Student: Which surface of the target does this antibody Fv cover?

Tutor: A mostly helical face of ribosome-associated protein Y (PSrp-1) from Bacteroidota, with neighboring loop and strand residues. Every structure and binding outcome here is computed, and none has been checked by experiment.

Student: The target sequence is: MKITVQAMGLTPHQPLEEYLDKKLNKLDTFYDKILECQVFLKVENTSEKENKTTEIILAVPGDDIVVKKTCATFEEAIDKCYDIAKKLLIKKKEKN

The starting design, numbered sequentially along each chain, is: VH: EVQLVQSGAEVKKPGESLKISCKGSGYNFTSRLIGWVRQMPGKGLEWMGYINPRLSVIRYSEKFKVQVTISADKSISTAYLQWSSLKASDTAMYYCARPSDDDKPENAYAVWGQGTLVTVSS VL: DIVMTQTPLSLSVTPGQPASISCRSSQSVVFENGITYLHWYLQKPGQSPQLLIYEVSNRASGVPDRFSGSGSGTDFTLKISRVEAEDVGVYYCMQNGQYPNTFGQGTKVEIK

The two are predicted to dock like this:
């Protein structure tokens, strides 16, 4: 599965990119027809502590799967996006 | 055993092109990024950039972004560092390195190649 | 870019005596997850660098317990409790808590 990462107003440090890579590549184990995964990272312009947004777009047959979460850390947002994407991919595999 | 094996020493003239290689073995090559580090004669280590073959991400230190090209060929488990036109100031030792295994912190370069000495002289 | 400043740049040590190397970052290398991405490497003469300490204080596999790391914020220290002949080389601190990754300039350790 090809993963692309785009960050708005930051360049992610190496440990964050490694975490994202490790986590999102596990999605292939739940559905083997993922064409690509686009990841968008953003720090929201707000004084709120929960201002780290991760958006994931999975290109699959049919409609894309889009998941977006805003948390206190990118790792937490990535985890929540992963959990939702996993459930949606399992559901899609079961229809086949 | 996890290994990074680099191509042999190079002696070049200014203006020539060069592509040096770093072959990974003993692991799934796409599971880890490959970083490149320069060490000029008698000098310290300088981070140049890395490639993550799975993320389709290539990151450069700004100093090196227009001077070198980082690439990989996943089919032969090999990362590359390439110059289109070498300068005498490119004379250095070049190392490739990768982060630790999955069961360890992924933060630090734990596995290093043996280095490739590049000499550019008139 | 974060500048990593090492002191001293050179150190001569009597065998069996302790050694201490400082590394200071121009900005915090603590990420929002609370992790401090500060690492130490040793380059022995004629060899590739090798990882000694990761994330301030954790010894890499196979590193003797005479090596220890400490520090917080922007100030970090590598200590060798009893310097041995095999410890000769150049020590580098490195951070990857902020993009781009940066090394300190190195500290050469020699035996008197």
């Amino acid at each position: 599965m090809k993963i692309t990462v785009q960050a708005m107003g930051l360049t992610p440090h190496q440990p964050l990119e490694e975490y994202l890579d490790k986590k999102l590549n596990k999605l292939d184990t739940f559905y083997d027809k993922i064409l690509e995964c686009q990841v968008f990272l953003k720090v929201e312009n707000t004084s709120e502590k929960e201002n780290k947004t991760t958006e994931i777009i999975l290109a699959v047959p049919g409609d894309d799967i889009v998941v977006k979460k805003t948390c206190a850390t990118f790792e937490e947002a990535i985890d929540k996006c992963y959990d939702i994407a996993k459930k949606l991919l399992i559901k899609k595999k079961e229809k086949n | 055993e996890v290994q990074l094996v680099q191509s042999g020493a190079e002696v070049k003239k200014p203006g020539e092109s060069l592509k040096i290689s770093c072959k990974g073995s003993g692991y799934n090559f796409t599971s880890r990024l490959i970083g490149w580090v320069r060490q000029m004669p008698g000098k310290g280590l300088e981070w140049m950039g890395y490639i993550n073959p799975r993320l389709s991400v290539i990151r450069y230190s700004e100093k090196f972004k227009v001077q070198v090209t980082i690439s990989a060929d996943k089919s032969i488990s090999t990362a590359y560092l390439q110059w289109s036109s070498l300068k005498a100031s490119d004379t250095a030792m070049y190392y490739c390195a990768r982060p630790s295994d999955d069961d360890k912190p992924e933060n630090a370069y734990a596995v290093w190649g043996q280095g490739t000495l590049v000499t550019v002289s008139s | 870019d974060i500048v990593m400043t090492q002191t001293p740049l050179s150190l001569s040590v009597t065998p069996g005596q302790p050694a201490s190397i400082s590394c200071r970052s121009s900005q915090s290398v603590v990420f929002e997850n609370g992790i401090t991405y500060l690492h130490w490497y040793l380059q022995k003469p004629g060899q590739s660098p090798q990882l000694l300490i990761y994330e301030v204080s954790n010894r890499a596999s196979g590193v003797p317990d005479r090596f220890s790391g400490s520090g917080s914020g922007t100030d970090f220290t590598l200590k060798i409790s009893r310097v041995e002949a095999e410890d000769v080389g150049v020590y580098y601190c490195m951070q990857n808590g902020q993009y781009p990754n940066t090394f300190g300039q190195g500290t050469k350790v020699e035996i008197k």

Each step modifies the best design so far, the template. What happens with heavy-chain Leu55 to Lys and light-chain Glu32 to Gln?

Tutor: The pair is strongly disfavored by the calculation, and no reliable complex emerges. Heavy-chain Leu55, in CDR-H2, rests on a target patch including Ile3 and Val5, probably a poor home for a charge. Light-chain Glu32, in CDR-L1, forms a salt bridge with target Lys52 that neutral glutamine cannot reproduce.

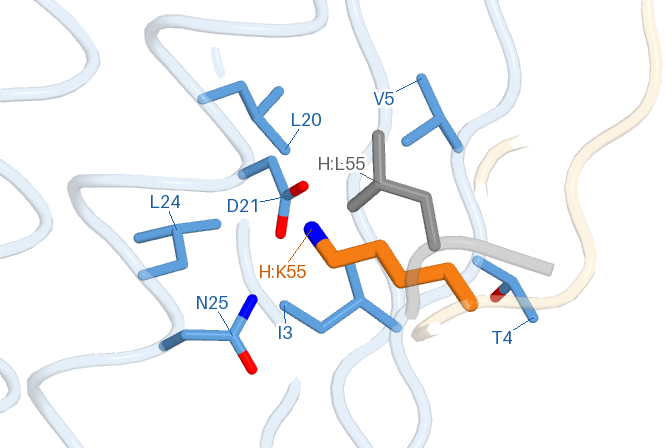
Heavy-chain Leu55 to Lys is overlaid on the earlier pose near target Ile3 and Val5, with the old side chain gray, the new orange and the target blue. In every panel, a dashed line is a polar contact in that particular model; the text follows the consensus of the predictions, so the two can differ.

Student: What about heavy-chain Leu33 to Val, Tyr50 to Asn and Arg59 to Lys, with light-chain Tyr99 to Thr?

Tutor: This is expected to be a much weaker binder, with no dependable placement. In the template, heavy-chain Tyr50 hydrogen-bonds to target Glu17, which also pairs with heavy-chain Arg59. Heavy-chain Leu33 covers target Gln14 and Glu18, and light-chain Tyr99 meets target Thr11. The shorter side chains may fail to reach these partners.

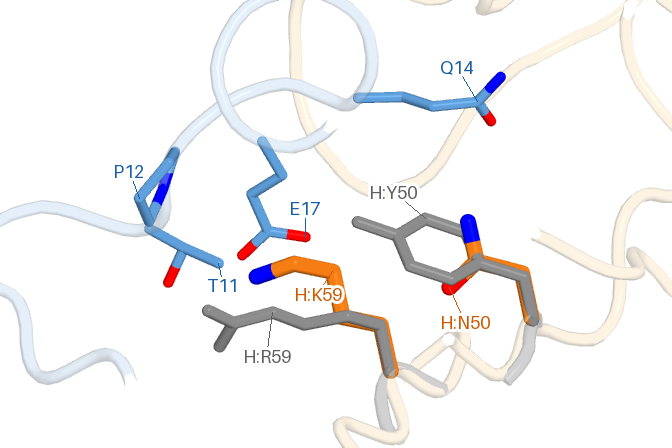
Heavy-chain Arg59 to Lys and Tyr50 to Asn are overlaid on the earlier pose near target Gln14 and Glu17.

Student: And heavy-chain Pro99 to Lys with light-chain Phe31 to Asp?

Tutor: They are expected to hurt badly, leaving the binding mode unresolved. Heavy-chain Pro99 only grazes the target but may shape CDR-H3. Light-chain Phe31 lies against target His13, offering a flat ring that aspartate lacks.

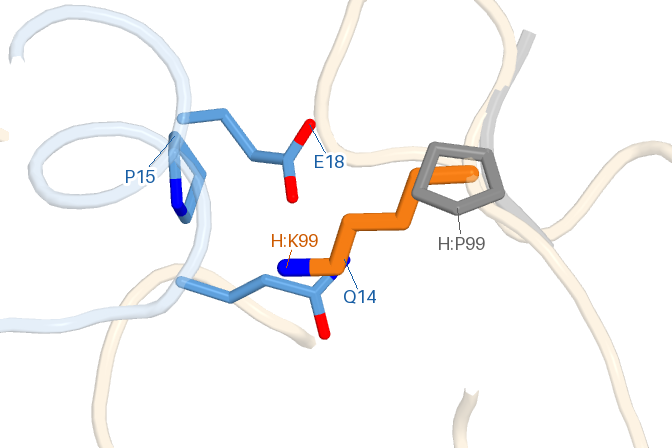
Heavy-chain Pro99 to Lys is overlaid on the earlier pose near target Gln14, Pro15 and Glu18.

Student: How do heavy-chain Asn52 to Tyr, Asp103 to Glu and Glu106 to Asp fare?

Tutor: The calculation favors them, and this becomes the template. Heavy-chain Tyr52 keeps the hydrogen bond to target Asp21 and adds ring contact with target Glu17, Glu18 and Asp21. Heavy-chain Asp106 still pairs with target Lys22 but no longer crowds the like charge of target Glu18. Either could explain the gain, while heavy-chain position 103 has no stable contact yet. Heavy-chain Arg54 loses its hydrogen bond to target Asn25.

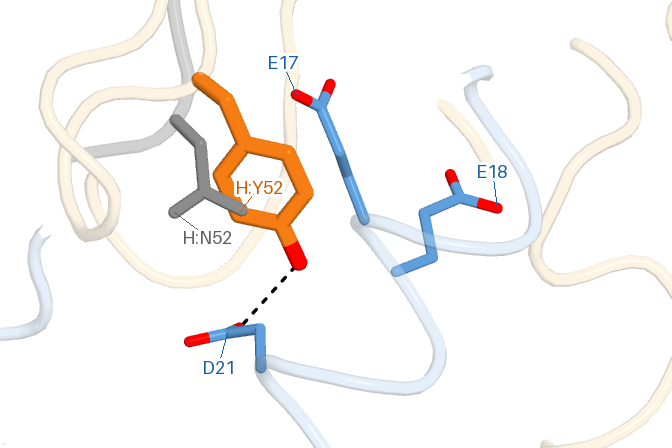
Heavy-chain Asn52 to Tyr appears beside target Glu17, Glu18 and Asp21.

Student: What about heavy-chain Arg54 to Lys and Asp106 to Arg, with light-chain Asn96 to Trp and Gln98 to Leu?

Tutor: A far weaker binder is expected, without a trustworthy structure. Reversing the charge of heavy-chain Asp106 would break its pairing with target Lys22, and lysine may imitate heavy-chain Arg54 poorly at target Asp21. Both light-chain positions skim target His13, where tryptophan may not fit.

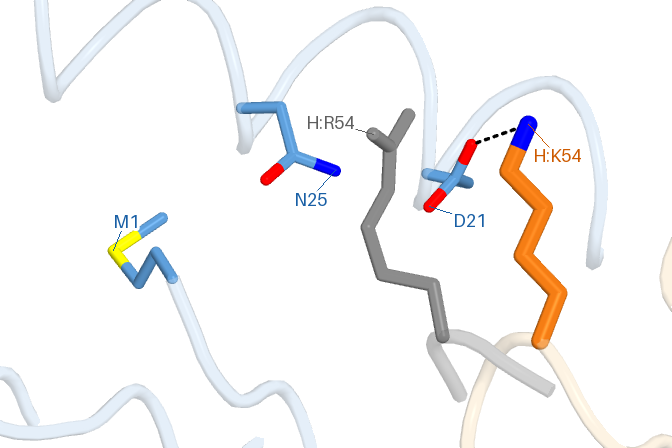
Heavy-chain Arg54 to Lys appears with target Met1, Asp21 and Asn25.

Student: And heavy-chain Arg59 to Leu, with light-chain Glu32 to Leu and Gly97 to Asp?

Tutor: The calculation strongly disfavors this step and cannot place the antibody reliably. Leucine can supply neither the salt bridge from heavy-chain Arg59 to target Glu17 nor the hydrogen bonds from light-chain Glu32 to the target backbone at Phe74 and Glu75. Light-chain Asp97 would add bulk beside target His13.

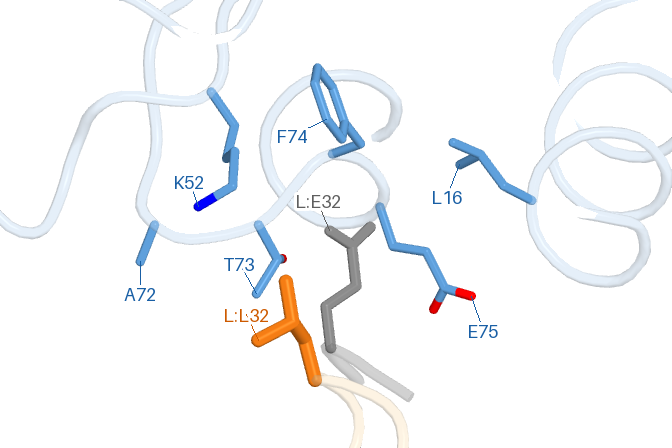
Light-chain Glu32 to Leu is overlaid on the earlier pose near target Lys52, Phe74 and Glu75.

Student: What comes of heavy-chain Tyr52 to His and Val57 to Lys, with light-chain Tyr37 to Gly and Gly97 to Ser?

Tutor: They are expected to hurt greatly, and no convincing complex results. Histidine may not span the helix as heavy-chain Tyr52 does, and glycine removes the light-chain Tyr37 ring from target Pro15. The other positions have only glancing contacts in the template.

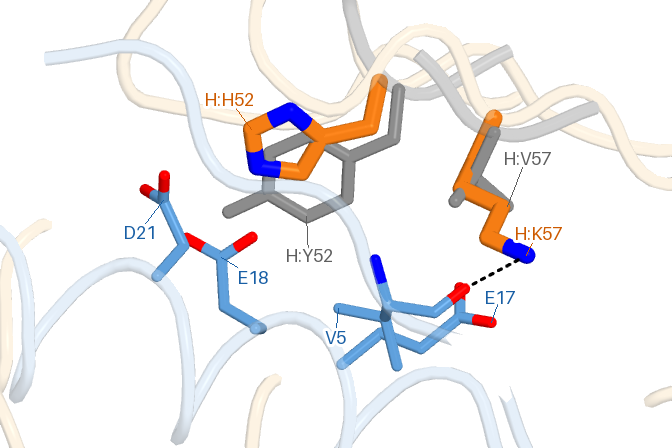
Heavy-chain Tyr52 to His and Val57 to Lys appear near target Glu17 and Asp21.

Student: How about heavy-chain Leu33 to Pro and Asn107 to Gly?

Tutor: This is expected to be a stronger binder, and both replacements carry forward. Heavy-chain Pro33, in CDR-H1, covers target Gln14 and Glu18 as leucine does. Heavy-chain Gly107 gives up target Gln14 and Pro15 but keeps a backbone hydrogen bond to target Glu18. CDR-H3 may settle better, since heavy-chain Pro105 now meets target Glu18 and heavy-chain Asp102 gains a backbone hydrogen bond to target Lys22.

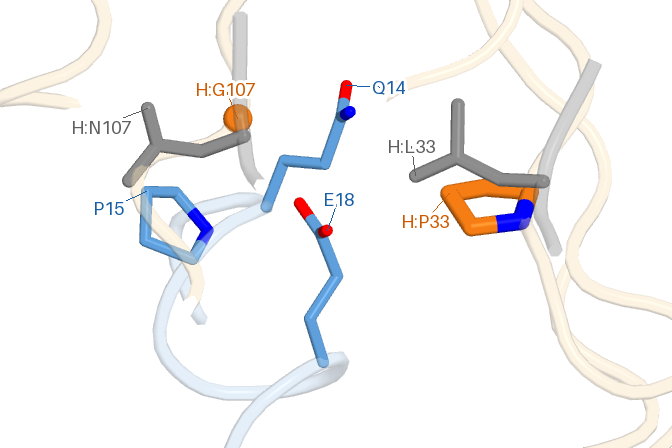
Heavy-chain Asn107 to Gly and Leu33 to Pro appear with target Gln14, Pro15 and Glu18.

Student: And heavy-chain Gly107 to Ser, with light-chain Asn33 to Ser and Gly97 to Asn?

Tutor: That set is heavily disfavored by the calculation. Heavy-chain Ser107 trades target Glu18 for Gln14 and Pro15, and those newly gained CDR-H3 contacts disappear, suggesting that a side chain here unsettles the loop. Light-chain Ser33 also loses the hydrogen bond to target Glu75, while light-chain position 97 keeps its backbone bond to target His13.

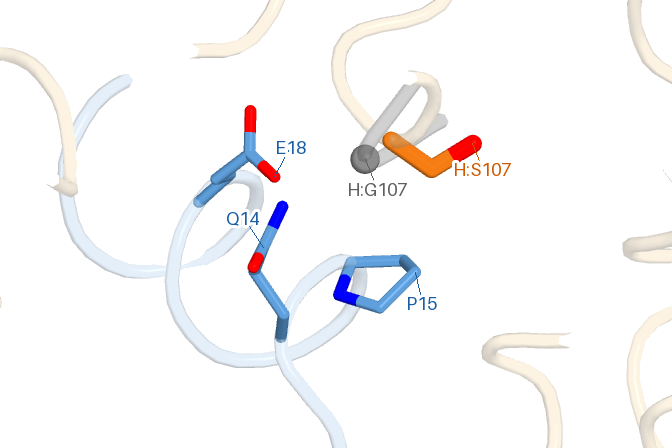
Heavy-chain Gly107 to Ser appears with target Gln14, Pro15 and Glu18.

Student: What about heavy-chain Tyr52 to Lys and light-chain Asn96 to Gln?

Tutor: Much weaker binding is expected, with the placement uncertain. Lysine looks suited to the acidic target residues around heavy-chain Tyr52, but charge may not substitute for a fitted ring. Lengthening light-chain Asn96 could also disturb its contacts with target His13 and Pro15.

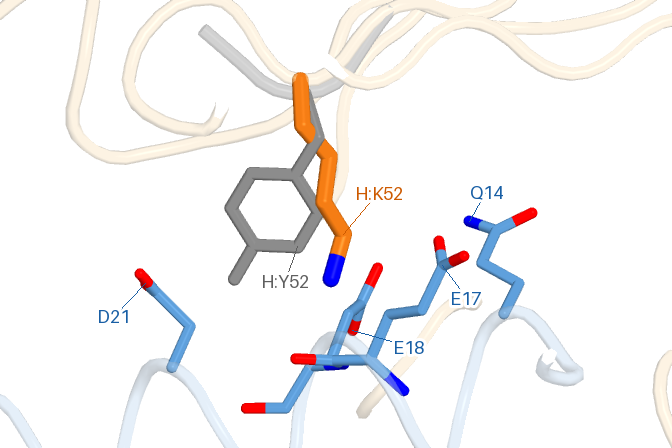
Heavy-chain Tyr52 to Lys appears near target Glu17, Glu18 and Asp21.

Student: And heavy-chain Pro33 to Ala with Tyr52 to Phe?

Tutor: These are expected to hurt. Heavy-chain Phe52 retains the ring contacts but has no hydroxyl for target Asp21. Heavy-chain Ala33 keeps target Gln14 and loses Glu18, so either replacement may be responsible.

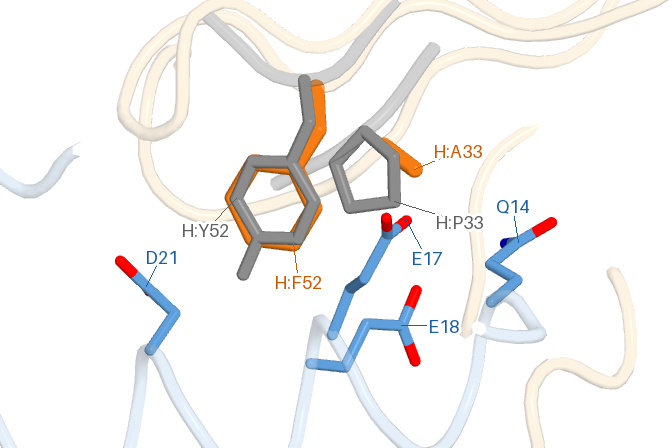
Heavy-chain Tyr52 to Phe and Pro33 to Ala appear with target Gln14, Glu18 and Asp21.

Student: What of heavy-chain Tyr50 to His, Arg59 to Phe and Asp101 to Tyr, with light-chain Gly97 to Asn?

Tutor: The calculation disfavors them sharply and finds no credible arrangement. Target Glu17 probably loses its polar bonds to heavy-chain Tyr50 and Arg59. Heavy-chain Asp101 merely brushes target Lys22, and light-chain Gly97 bonds through its backbone, so those replacements are harder to judge.

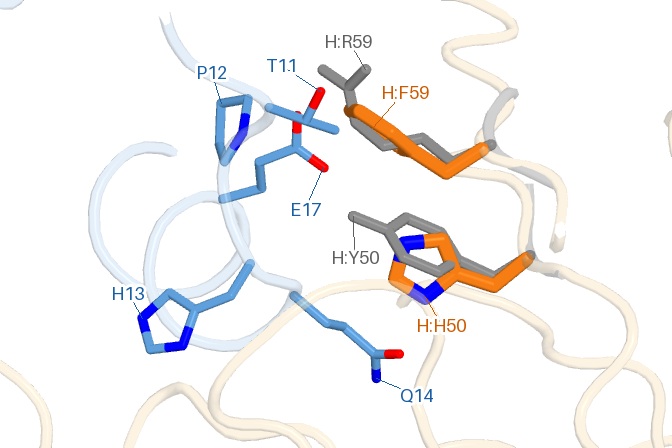
Heavy-chain Arg59 to Phe and Tyr50 to His are overlaid on the earlier pose near target Thr11, Gln14 and Glu17.

Student: How do heavy-chain Tyr52 to Trp, Arg54 to Gly and Leu55 to Phe fare?

Tutor: They are expected to give a far weaker binder, whose position remains unclear. Glycine removes the salt bridge to target Asp21. The bulkier rings may also crowd the helix and the hydrophobic patch of target Ile3, Val5 and Leu20.

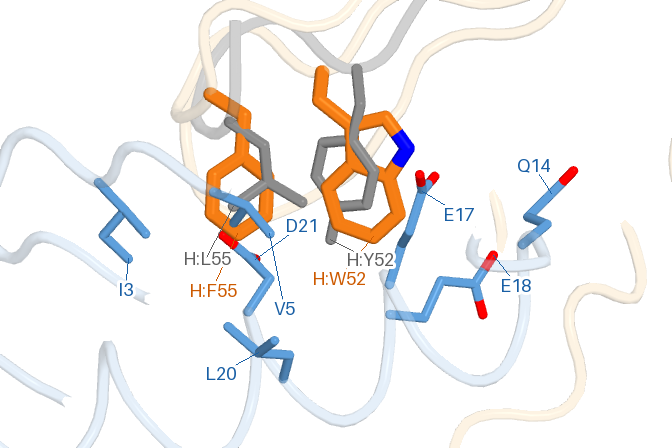
Heavy-chain Leu55 to Phe and Tyr52 to Trp appear near target Ile3, Leu20 and Asp21.

Student: And heavy-chain Pro53 to Thr, with light-chain Val29 to Leu, Tyr99 to Asn and Asn101 to Gln?

Tutor: Together they are expected to help, giving a new template. In CDR-L3, light-chain Asn99 largely releases target Thr11 and His13, while light-chain Gln101 preserves the hydrogen bond to target Gln14. Heavy-chain Arg59 gains a hydrogen bond to the backbone of target Pro12, perhaps using the freed space, and the heavy-chain Gly107 backbone regains target Gln14. Light-chain Glu32, however, lets go of target Thr73 and Phe74. The other replacements make no lasting contact, and credit cannot be assigned individually.

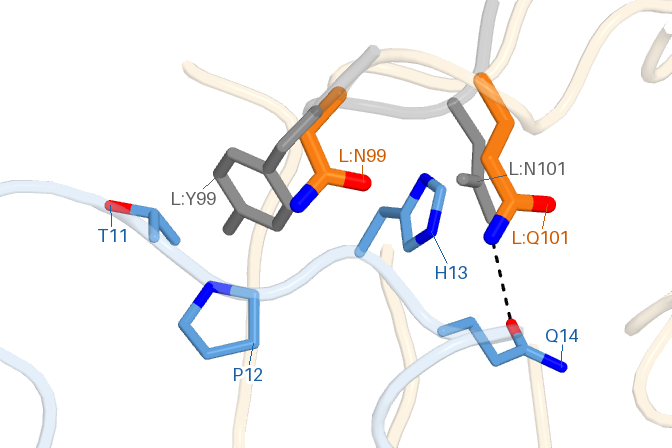
Light-chain Tyr99 to Asn and Asn101 to Gln appear with target Thr11, His13 and Gln14.

Student: What about heavy-chain Arg59 to Ser and Pro105 to Gly?

Tutor: This step is disfavored by the calculation. Heavy-chain Ser59 loses arginine's hold on target Thr11, Pro12 and Glu17, and heavy-chain Gly105 loses proline's contact with target Glu18 and Tyr19. Both seem too small to reach, and a regained salt bridge from heavy-chain Asp106 to target Lys22 apparently does not compensate.

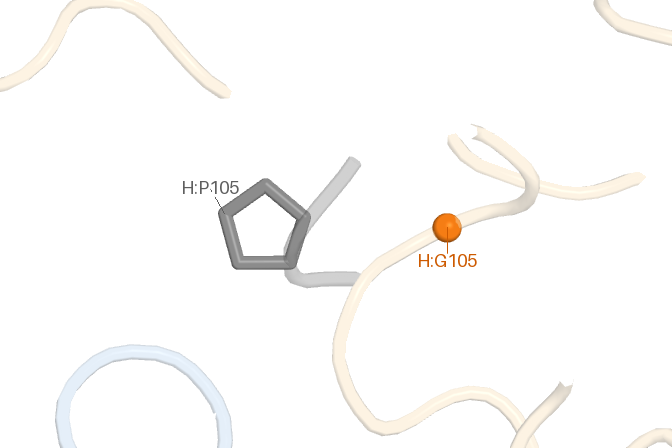
Heavy-chain Pro105 to Gly is shown with the old binder overlaid on the new pose and no target residue near enough to draw.

Student: And heavy-chain Ser31 to Glu, Tyr50 to Leu and Arg54 to Pro?

Tutor: They are expected to hurt severely, and the antibody shifts. Heavy-chain Leu50 still touches target Gln14 but cannot hydrogen-bond to Glu17, while heavy-chain Pro54 forfeits the salt bridge to target Asp21. Those polar losses are plausible causes, as heavy-chain position 31 stays peripheral.

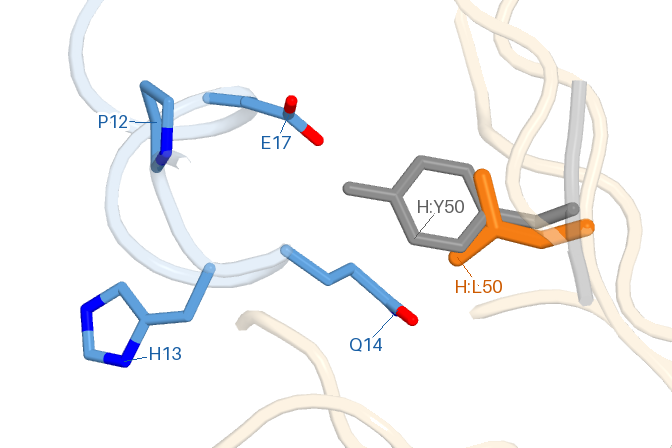
Heavy-chain Tyr50 to Leu appears near target Gln14 and Glu17.

Student: How about heavy-chain Arg54 to His, Leu55 to Ser, Asp102 to Thr and Pro105 to Thr?

Tutor: A much weaker binder is expected, with no reliable complex. Mostly neutral histidine is probably a poorer partner for target Asp21, and serine offers little to target Ile3 and Leu20. The threonines may disturb CDR-H3 where it meets target Glu18, Tyr19 and Lys22.

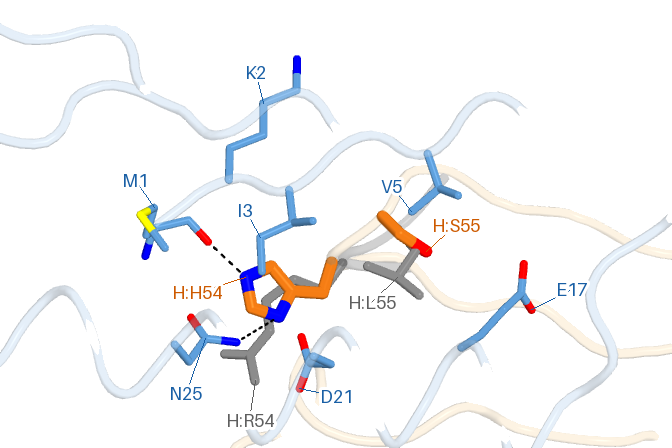
Heavy-chain Arg54 to His and Leu55 to Ser appear near target Ile3, Glu17 and Asp21.

Student: Which design is best overall?

Tutor: The current template, expected to be a much stronger binder than the start. It carries heavy-chain Pro33, Tyr52, Thr53, Glu103, Asp106 and Gly107, with light-chain Leu29, Asn99 and Gln101.

Its sequence is: VH: EVQLVQSGAEVKKPGESLKISCKGSGYNFTSRPIGWVRQMPGKGLEWMGYIYTRLSVIRYSEKFKVQVTISADKSISTAYLQWSSLKASDTAMYYCARPSDDEKPDGAYAVWGQGTLVTVSS VL: DIVMTQTPLSLSVTPGQPASISCRSSQSLVFENGITYLHWYLQKPGQSPQLLIYEVSNRASGVPDRFSGSGSGTDFTLKISRVEAEDVGVYYCMQNGQNPQTFGQGTKVEIK

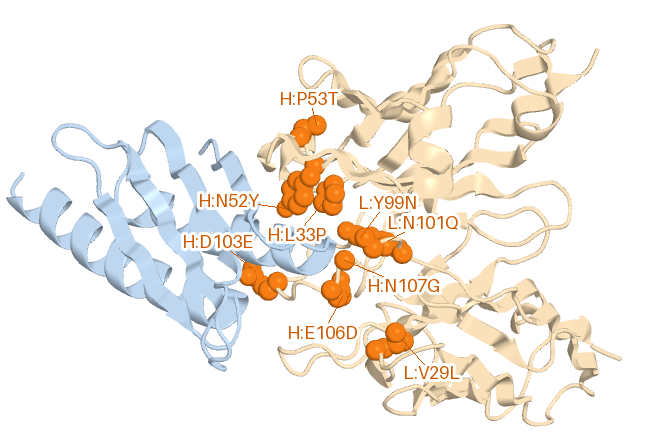
The whole complex shows the target in pale blue and the binder in pale orange, with side chains that differ from the start as orange spheres.

Student: So what does this target want from a binder?

Tutor: The predictions favor a CDR-H2 that meets the acidic helix with tyrosines and arginines: heavy-chain Tyr50 and Arg59 for target Glu17, and heavy-chain Tyr52 and Arg54 for target Asp21. Beside them, aliphatic heavy-chain Leu55 covers target Ile3 and Leu20. They also favor compact residues around target Glu18, namely heavy-chain Pro33, Pro105 and Gly107, with acidic heavy-chain Glu103 reaching target Lys26.

In the favored model, the rings of light-chain Phe31 and Tyr37 cover target His13 and Pro15, while heavy-chain Tyr109 and light-chain Gln101 hydrogen-bond to target Gln14. Light-chain Glu32 and Asn33 supply polar partners for target Lys52 and Glu75.

Because replacements come in groups, each preference is an inference. Still, the predictions argue against stripping polar partners from target Glu17 and Asp21, putting charge or extra bulk on the hydrophobic patch, removing the rings over target His13 and Pro15, or adding a side chain at heavy-chain position 107.